# Antibody replacements against a tail assembly chaperone

The target is a tail assembly chaperone: MSAIDKIKDHYNALDNATPKVVEEWGLTIYKQPINLEKKGRLFKKMEIDAIEGLAYVLIELALDEQGKNLFTLEHKMHLMKKADPDLVSEVATWLMQTPSKKDIKKK

The starting antibody Fv, with heavy (HC) and light (LC) chains each numbered sequentially, is: VH: QVQLVESGGGVVQPGRSLRLSCAASGFTFGFAADHWVRQTTGKGLEWVAIIFFGGSYKYYADSVKGRLTISRDNSKNTLYLQMNSLRVEDTALYYCARKEILLHEPPRLREIWGQGTMVTVSS VL: DIQMTQSPSTLSASVGDRVTITCRASQSIDNTLAWYQQKPGKAPNLLIYKASSLQSGVPSRFSGSGSGTEFTLTISSLQPDDFATYYCQQFDDGYTFGQGTRVEIK

Modelled complex:
């Protein structure tokens, strides 16, 4: 099994109820429930500008423990220019993942 | 390095069904969306459908809604186009294409196209 | 669907000529327009993204301009390798292509 296969399996197995701990930022990030219209808009933003689109993924989908948005538009430039781009990409990938295997069965 | 190969084209009568496949070899790091695009001599390129993120998220051109269905089998890394109630105007060379957002070496867009599979719908 | 009107349909030109192809959208699409080149028997190849951003490996004689509803692809000095069909595509709402422009040798 290639490392790429393990990465795909890891992302597919992530549960919406399980938060993501980002030690580098000192944050625990909760995932907003899946919304097809929002995912489409976010992909469109990434088509236009990949770096900016990734920042919008965090701004729109990342929640704190209380279900409040963790990032705002005031954070956009920091996410684009100062934050570790590999970490931003990792978190955005996690936030955009398809729901659990249970949700896949529902079609 | 991703390569795309279409198959399943052929000659069929109007009203029949056909299933196209697009096998991908290789991996995408990051976000991808897969497209079907068809081409005729008279009309050129026509976008058909898109599917995102392992298959739960799909859009169709108005001309094909209700008759053509895009889907993806992630375990086989294969994109499908189910074509029902085929019409003569569906005659075309069908391409699959992948639009990737590469996440390393500043994030950027890349497109990868197959070579196409021919569908002919005639009496 | 957003309509894309491309002109001319066919263009005859000589090597060294400046070639201009236009594309008009039925509504404003800001800069969400791409240009593709397609040679006979080959899949389309992306040349220009977001109206004016040249893709890696595309010769600098290609350029794109415009925003809103009107867009132009320019080949500053046509080369033998540039005889092909060119398509614009909007990606603001859906992914509609123009009808294409075939550039032929005079």

All structures and binding effects here are model predictions, and experiments might show something different.

## Round 1: HC G54->D, Y57->H and L109->N

What do two replacements in CDR-H2 and one in CDR-H3 do together?

Prediction: Affinity is expected to be much higher, and this design becomes the running best. HC G54 and L109 have no stable target contacts. In a shifted pose, HC D54 forms a salt bridge with target K39, while HC N109 hydrogen-bonds to the backbone of target M46, E47 and A50. HC H57 keeps tyrosine's contact with target G40, adds L36 and K39, and hydrogen-bonds to the L36 backbone. These polar pairings plausibly help, though no single replacement can take the credit.

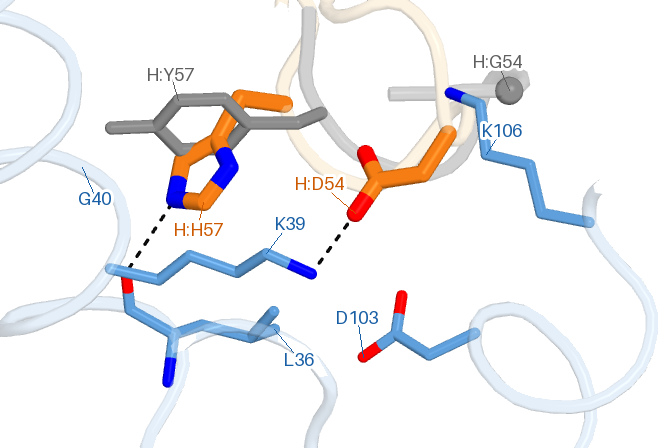
HC Y57->H and G54->D near target L36, K39 and G40, with the old binder laid onto the new pose, old side chains gray, new ones orange and target residues blue. The close-ups each come from a single predicted structure, whose polar contacts are dashed; a bond that most other predictions lack is treated as absent in the text.

## Round 2: LC T32->F, K50->E and Y95->L

How does the design respond to a replacement in each LC CDR?

Prediction: Modelled affinity falls sharply. In the running best, LC T32 and K50 touch target I48, LC K50 pairs with target D49, and LC Y95 hydrogen-bonds to target E47. The variant cannot be placed reliably, so its contacts are unknown. Glutamate may repel this acidic patch, and leucine lacks tyrosine's hydroxyl.

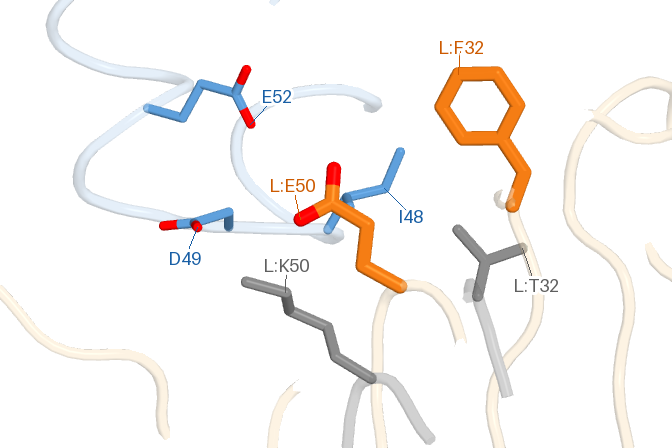
LC K50->E and T32->F with target I48, D49 and E52.

## Round 3: HC N109->I

What if this CDR-H3 amide becomes a branched hydrocarbon?

Prediction: The replacement is expected to reduce affinity. Isoleucine rests against target E47 but loses asparagine's hydrogen bonds to the backbone of target M46, E47 and A50. That stretch, where a helix ends, appears to want a polar partner, which neither isoleucine nor the original leucine supplies.

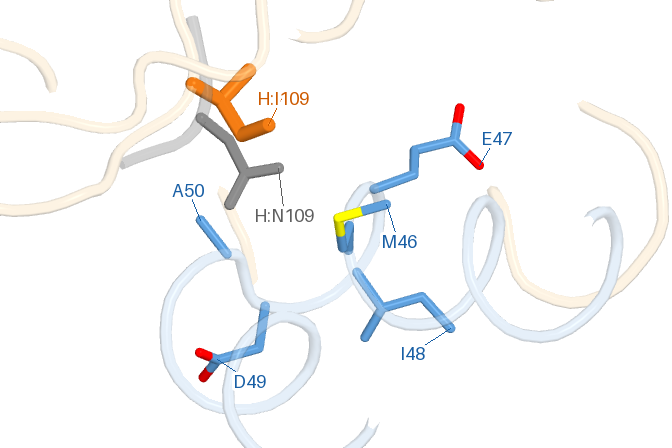
HC N109->I beside target M46 through A50.

## Round 4: HC A32->P, HC F53->M and LC Y49->F

What comes of changing CDR-H1, CDR-H2 and the LC framework at once?

Prediction: Computed affinity is lower. HC A32 only grazes target F43, whereas proline contacts F43, M46 and E47. HC M53 reaches target P99, where phenylalanine has no steady partner. However, LC F49 lacks tyrosine's hydrogen bond to the target E47 backbone, and the pose shifts, separating HC I101 from target F43 and HC F31 from target M96. These losses may outweigh the gains.

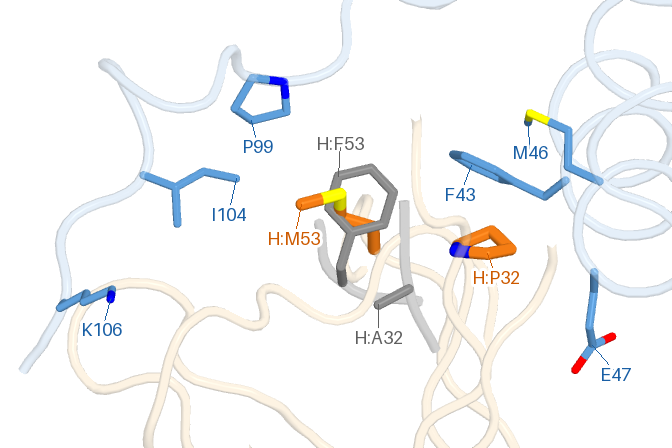
HC A32->P and F53->M with target F43, M46, E47 and P99.

## Round 5: HC D54->Y

Does an aromatic ring suit this CDR-H2 position?

Prediction: Tyrosine is expected to reduce affinity. It lies against target K39 but has no charge to preserve aspartate's salt bridge. Nearby, HC H57 loses its contact with target K39 and its hydrogen bond to the target L36 backbone. A small acid seems to fit better here.

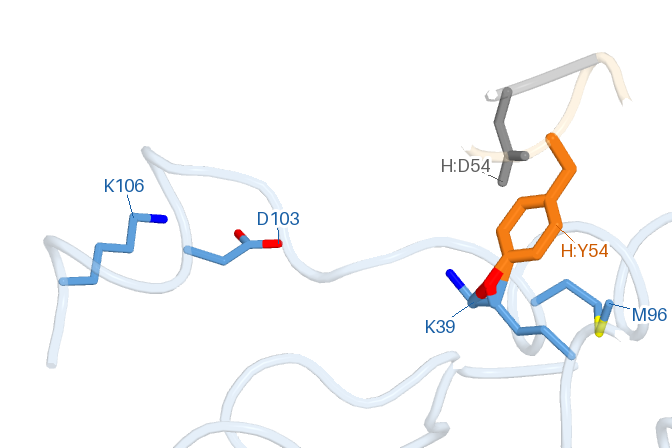
HC D54->Y with target K39, M96, D103 and K106.

## Round 6: HC D54->H, HC H57->F and LC D92->Q

What happens when two CDR-H2 residues change alongside one in CDR-L3?

Prediction: A large drop in affinity is expected. Neither new HC residue holds a steady contact, so the salt bridge to target K39 and the HC H57 contacts with target L36, K39 and G40 disappear. LC 92 only brushes target K44 before and after, making the CDR-H2 pair the likelier cause.

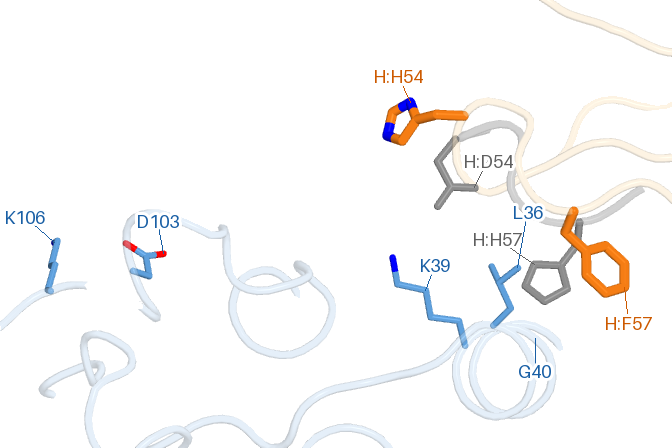
HC H57->F and D54->H with target L36, K39 and G40.

## Round 7: LC F91->Y, D92->F and Y95->W

How does a more aromatic CDR-L3 fare?

Prediction: Modelled affinity is about the same, so the running best stays. LC Y91 keeps the contact with target I48 but loses the backbone hydrogen bond to target K44. LC F92 finds no steady partner, and LC W95 gives up tyrosine's hydrogen bond to target E47. HC H35 now bonds to that glutamate, perhaps compensating.

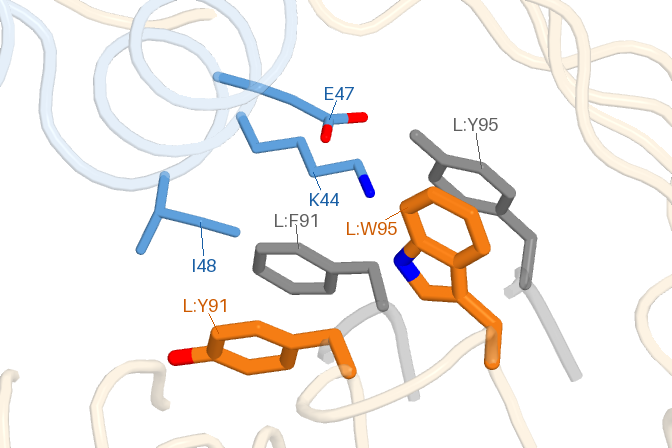
LC F91->Y and Y95->W with target K44, E47 and I48.

## Round 8: HC R108->Y

What does exchanging a charge for a ring do in CDR-H3?

Prediction: Expected affinity goes down. Arginine scarcely reaches target A50, while tyrosine settles against target I51. Meanwhile, HC P107 loses target I51 and L54, and HC I101 loses target F43. The ring may displace hydrophobic contacts worth more than its own.

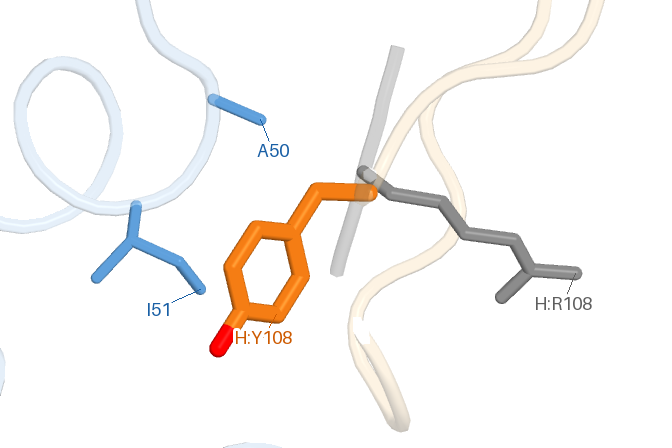
HC R108->Y with target A50 and I51.

## Round 9: HC I101->N, HC R108->Y and LC Y49->D

What if that tyrosine comes with two polar replacements?

Prediction: Affinity is expected to be far lower. In the running best, HC I101 sits against target F43, M46 and A50, and LC Y49 hydrogen-bonds to the target E47 backbone. No dependable structure emerges for the variant. The drop exceeds that for HC R108->Y alone, possibly because asparagine faces a hydrophobic patch or aspartate approaches target acids.

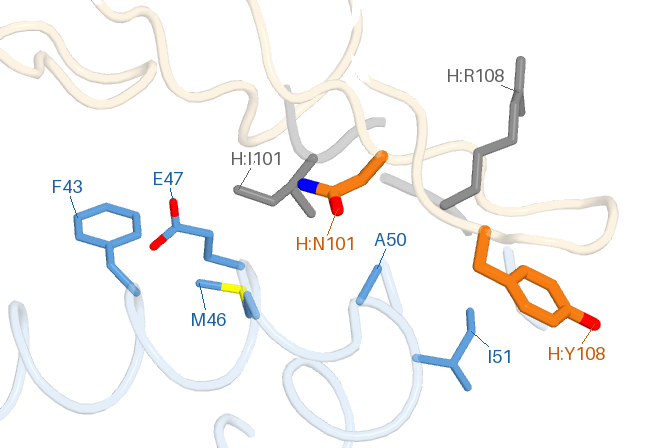
HC I101->N and R108->Y with target F43, M46, E47, A50 and I51.

## Round 10: HC S56->L, L103->H and H104->N

How do one CDR-H2 replacement and two adjacent CDR-H3 replacements play out?

Prediction: Together they are expected to reduce affinity. HC 56 stays marginal, near target L36. HC H103 hydrogen-bonds to target S89 but loses leucine's contact with target L54, and HC N104 drops histidine's hydrogen bond to target D86. Either loss could contribute.

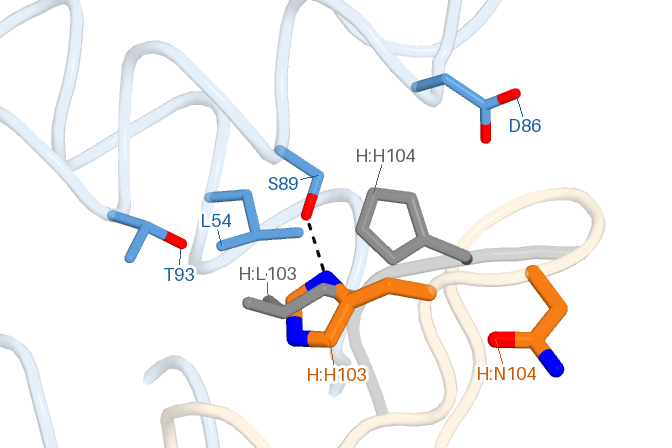
HC L103->H and H104->N with target L54, D86, S89 and T93.

## Round 11: HC E105->D

Does shortening this CDR-H3 acid matter?

Prediction: Computed affinity hardly changes, and the running best stands. Glutamate only skims target D86. HC D105 hydrogen-bonds to it through its backbone but also brings a like charge close, and the two effects may cancel.

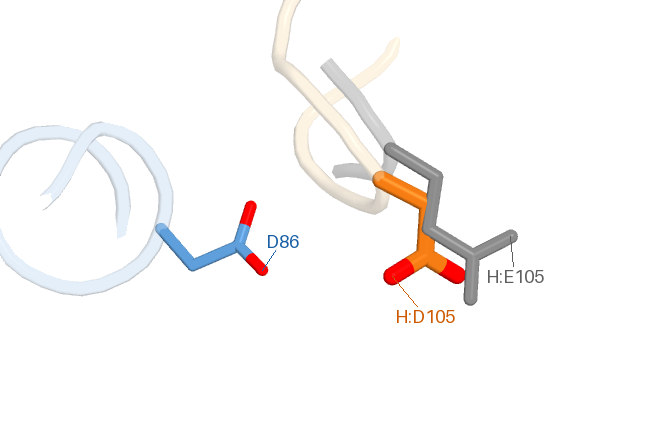
HC E105->D with target D86.

## Round 12: HC E105->R

What about reversing the charge?

Prediction: Again, affinity is expected to stay level, and the replacement is not kept. HC R105 makes the same backbone hydrogen bond to target D86 and no salt bridge, suggesting that charge matters little here.

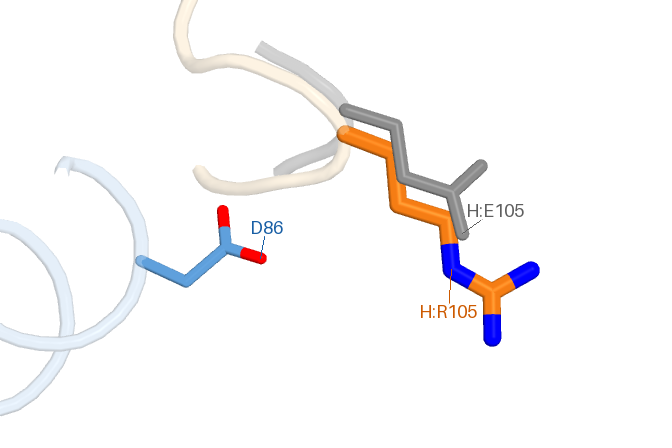
HC E105->R with target D86.

## Round 13: HC L103->N

Can an amide stand in for this CDR-H3 leucine?

Prediction: Predicted affinity is lower. Asparagine still touches target S89 but loses leucine's contact with target L54 and its backbone hydrogen bond to S89. Histidine also loses L54 in round 10, so a nonpolar side chain probably suits this spot.

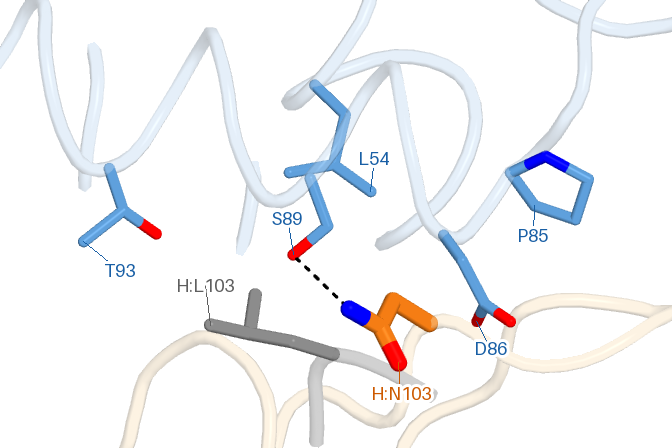
HC L103->N with target L54, P85, D86 and S89.

## Round 14: LC F91->D

What follows when a CDR-L3 ring becomes a small acid?

Prediction: The replacement is expected to enhance affinity, and it joins the running best. Like phenylalanine, LC D91 touches target I48 and hydrogen-bonds through its backbone to target K44. Elsewhere, HC A33, H35 and F52 gain contacts with target E47, while HC D54 loses its salt bridge to target K39. Attraction to target K44 might help, but no salt bridge appears there, and the contacts do not clearly explain the gain.

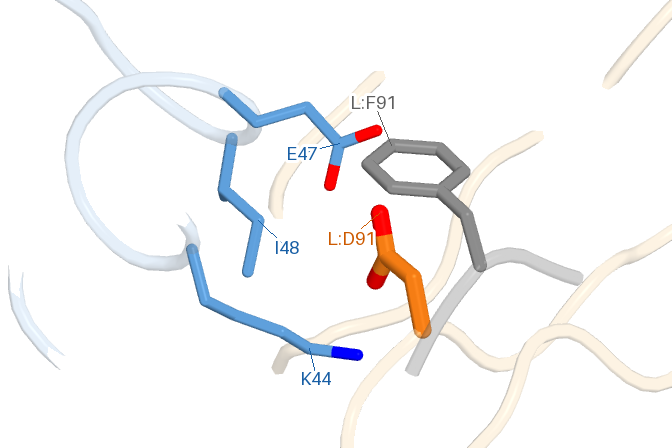
LC F91->D with target K44, E47 and I48.

## Round 15: HC F31->M

How does a flexible side chain compare with this CDR-H1 ring?

Prediction: Modelled affinity is essentially unchanged, so phenylalanine stays. Methionine keeps the contacts with target F43 and M46 but misses M96, while HC D54 regains its salt bridge to target K39. Either hydrophobic residue seems adequate.

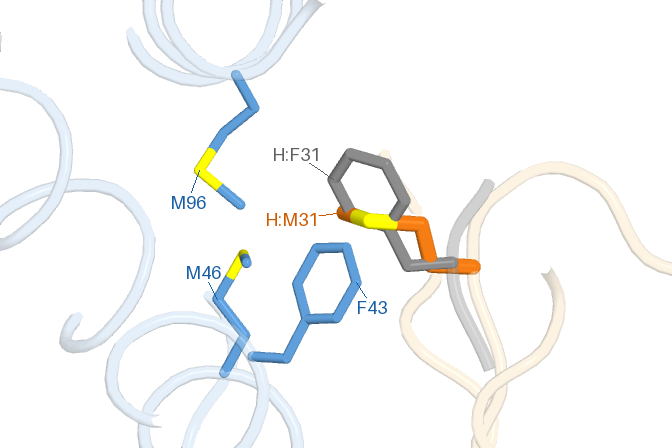
HC F31->M with target F43, M46 and M96.

## Round 16: HC E105->Y

What does an aromatic residue do at this CDR-H3 position?

Prediction: No appreciable change in affinity is expected, and glutamate remains. In the current running best, HC E105 already hydrogen-bonds to target D86 through its backbone. Tyrosine does likewise, consistent with a contact that depends little on the side chain.

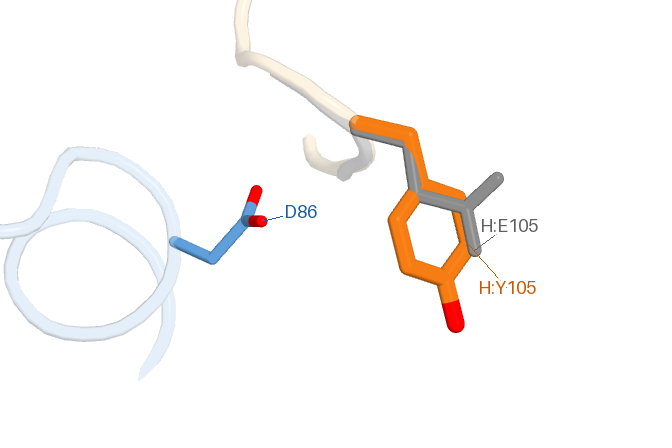
HC E105->Y with target D86.

## The resulting design and the target's preferences

The overall best comes from round 14 and carries HC G54->D, Y57->H and L109->N with LC F91->D. Its interface is modelled with confidence, and its predicted affinity is far above that of the starting design.

Its sequence is: VH: QVQLVESGGGVVQPGRSLRLSCAASGFTFGFAADHWVRQTTGKGLEWVAIIFFDGSHKYYADSVKGRLTISRDNSKNTLYLQMNSLRVEDTALYYCARKEILLHEPPRNREIWGQGTMVTVSS VL: DIQMTQSPSTLSASVGDRVTITCRASQSIDNTLAWYQQKPGKAPNLLIYKASSLQSGVPSRFSGSGSGTEFTLTISSLQPDDFATYYCQQDDDGYTFGQGTRVEIK

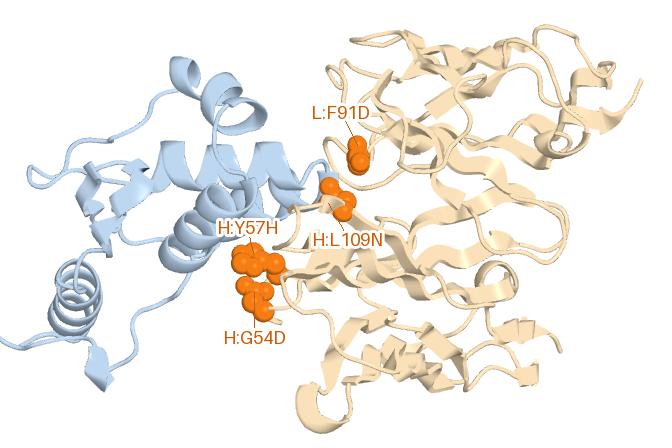
The whole final complex, with the target pale blue, the binder pale orange and side chains that differ from the start as orange spheres.

The predictions favor hydrophobic side chains against the target's helices: phenylalanine or methionine at HC 31 for target F43 and M46, isoleucine at HC 101 for target M46, and leucine at HC 103 and proline at HC 107 for target L54.

Around these, they favor compact polar residues. Asparagine at HC 109 meets the backbone of target M46, E47 and A50, and histidine at HC 57 meets that of target L36 and G40. Aspartate is preferred at HC 54, although its salt bridge to target K39 comes and goes, and at LC 91, beside target K44. The acidic target residues E47, D49 and E52 are served by hydrogen bonds from HC H35 and LC Y95 and salt bridges from LC K50. HC 105 tolerates acidic, basic and aromatic side chains.

The predictions argue against tyrosine at HC 54 or 108, isoleucine at HC 109 and a polar residue at HC 103. Acids at LC 49 or 50 also look unfavorable, though that evidence comes only from combined replacements.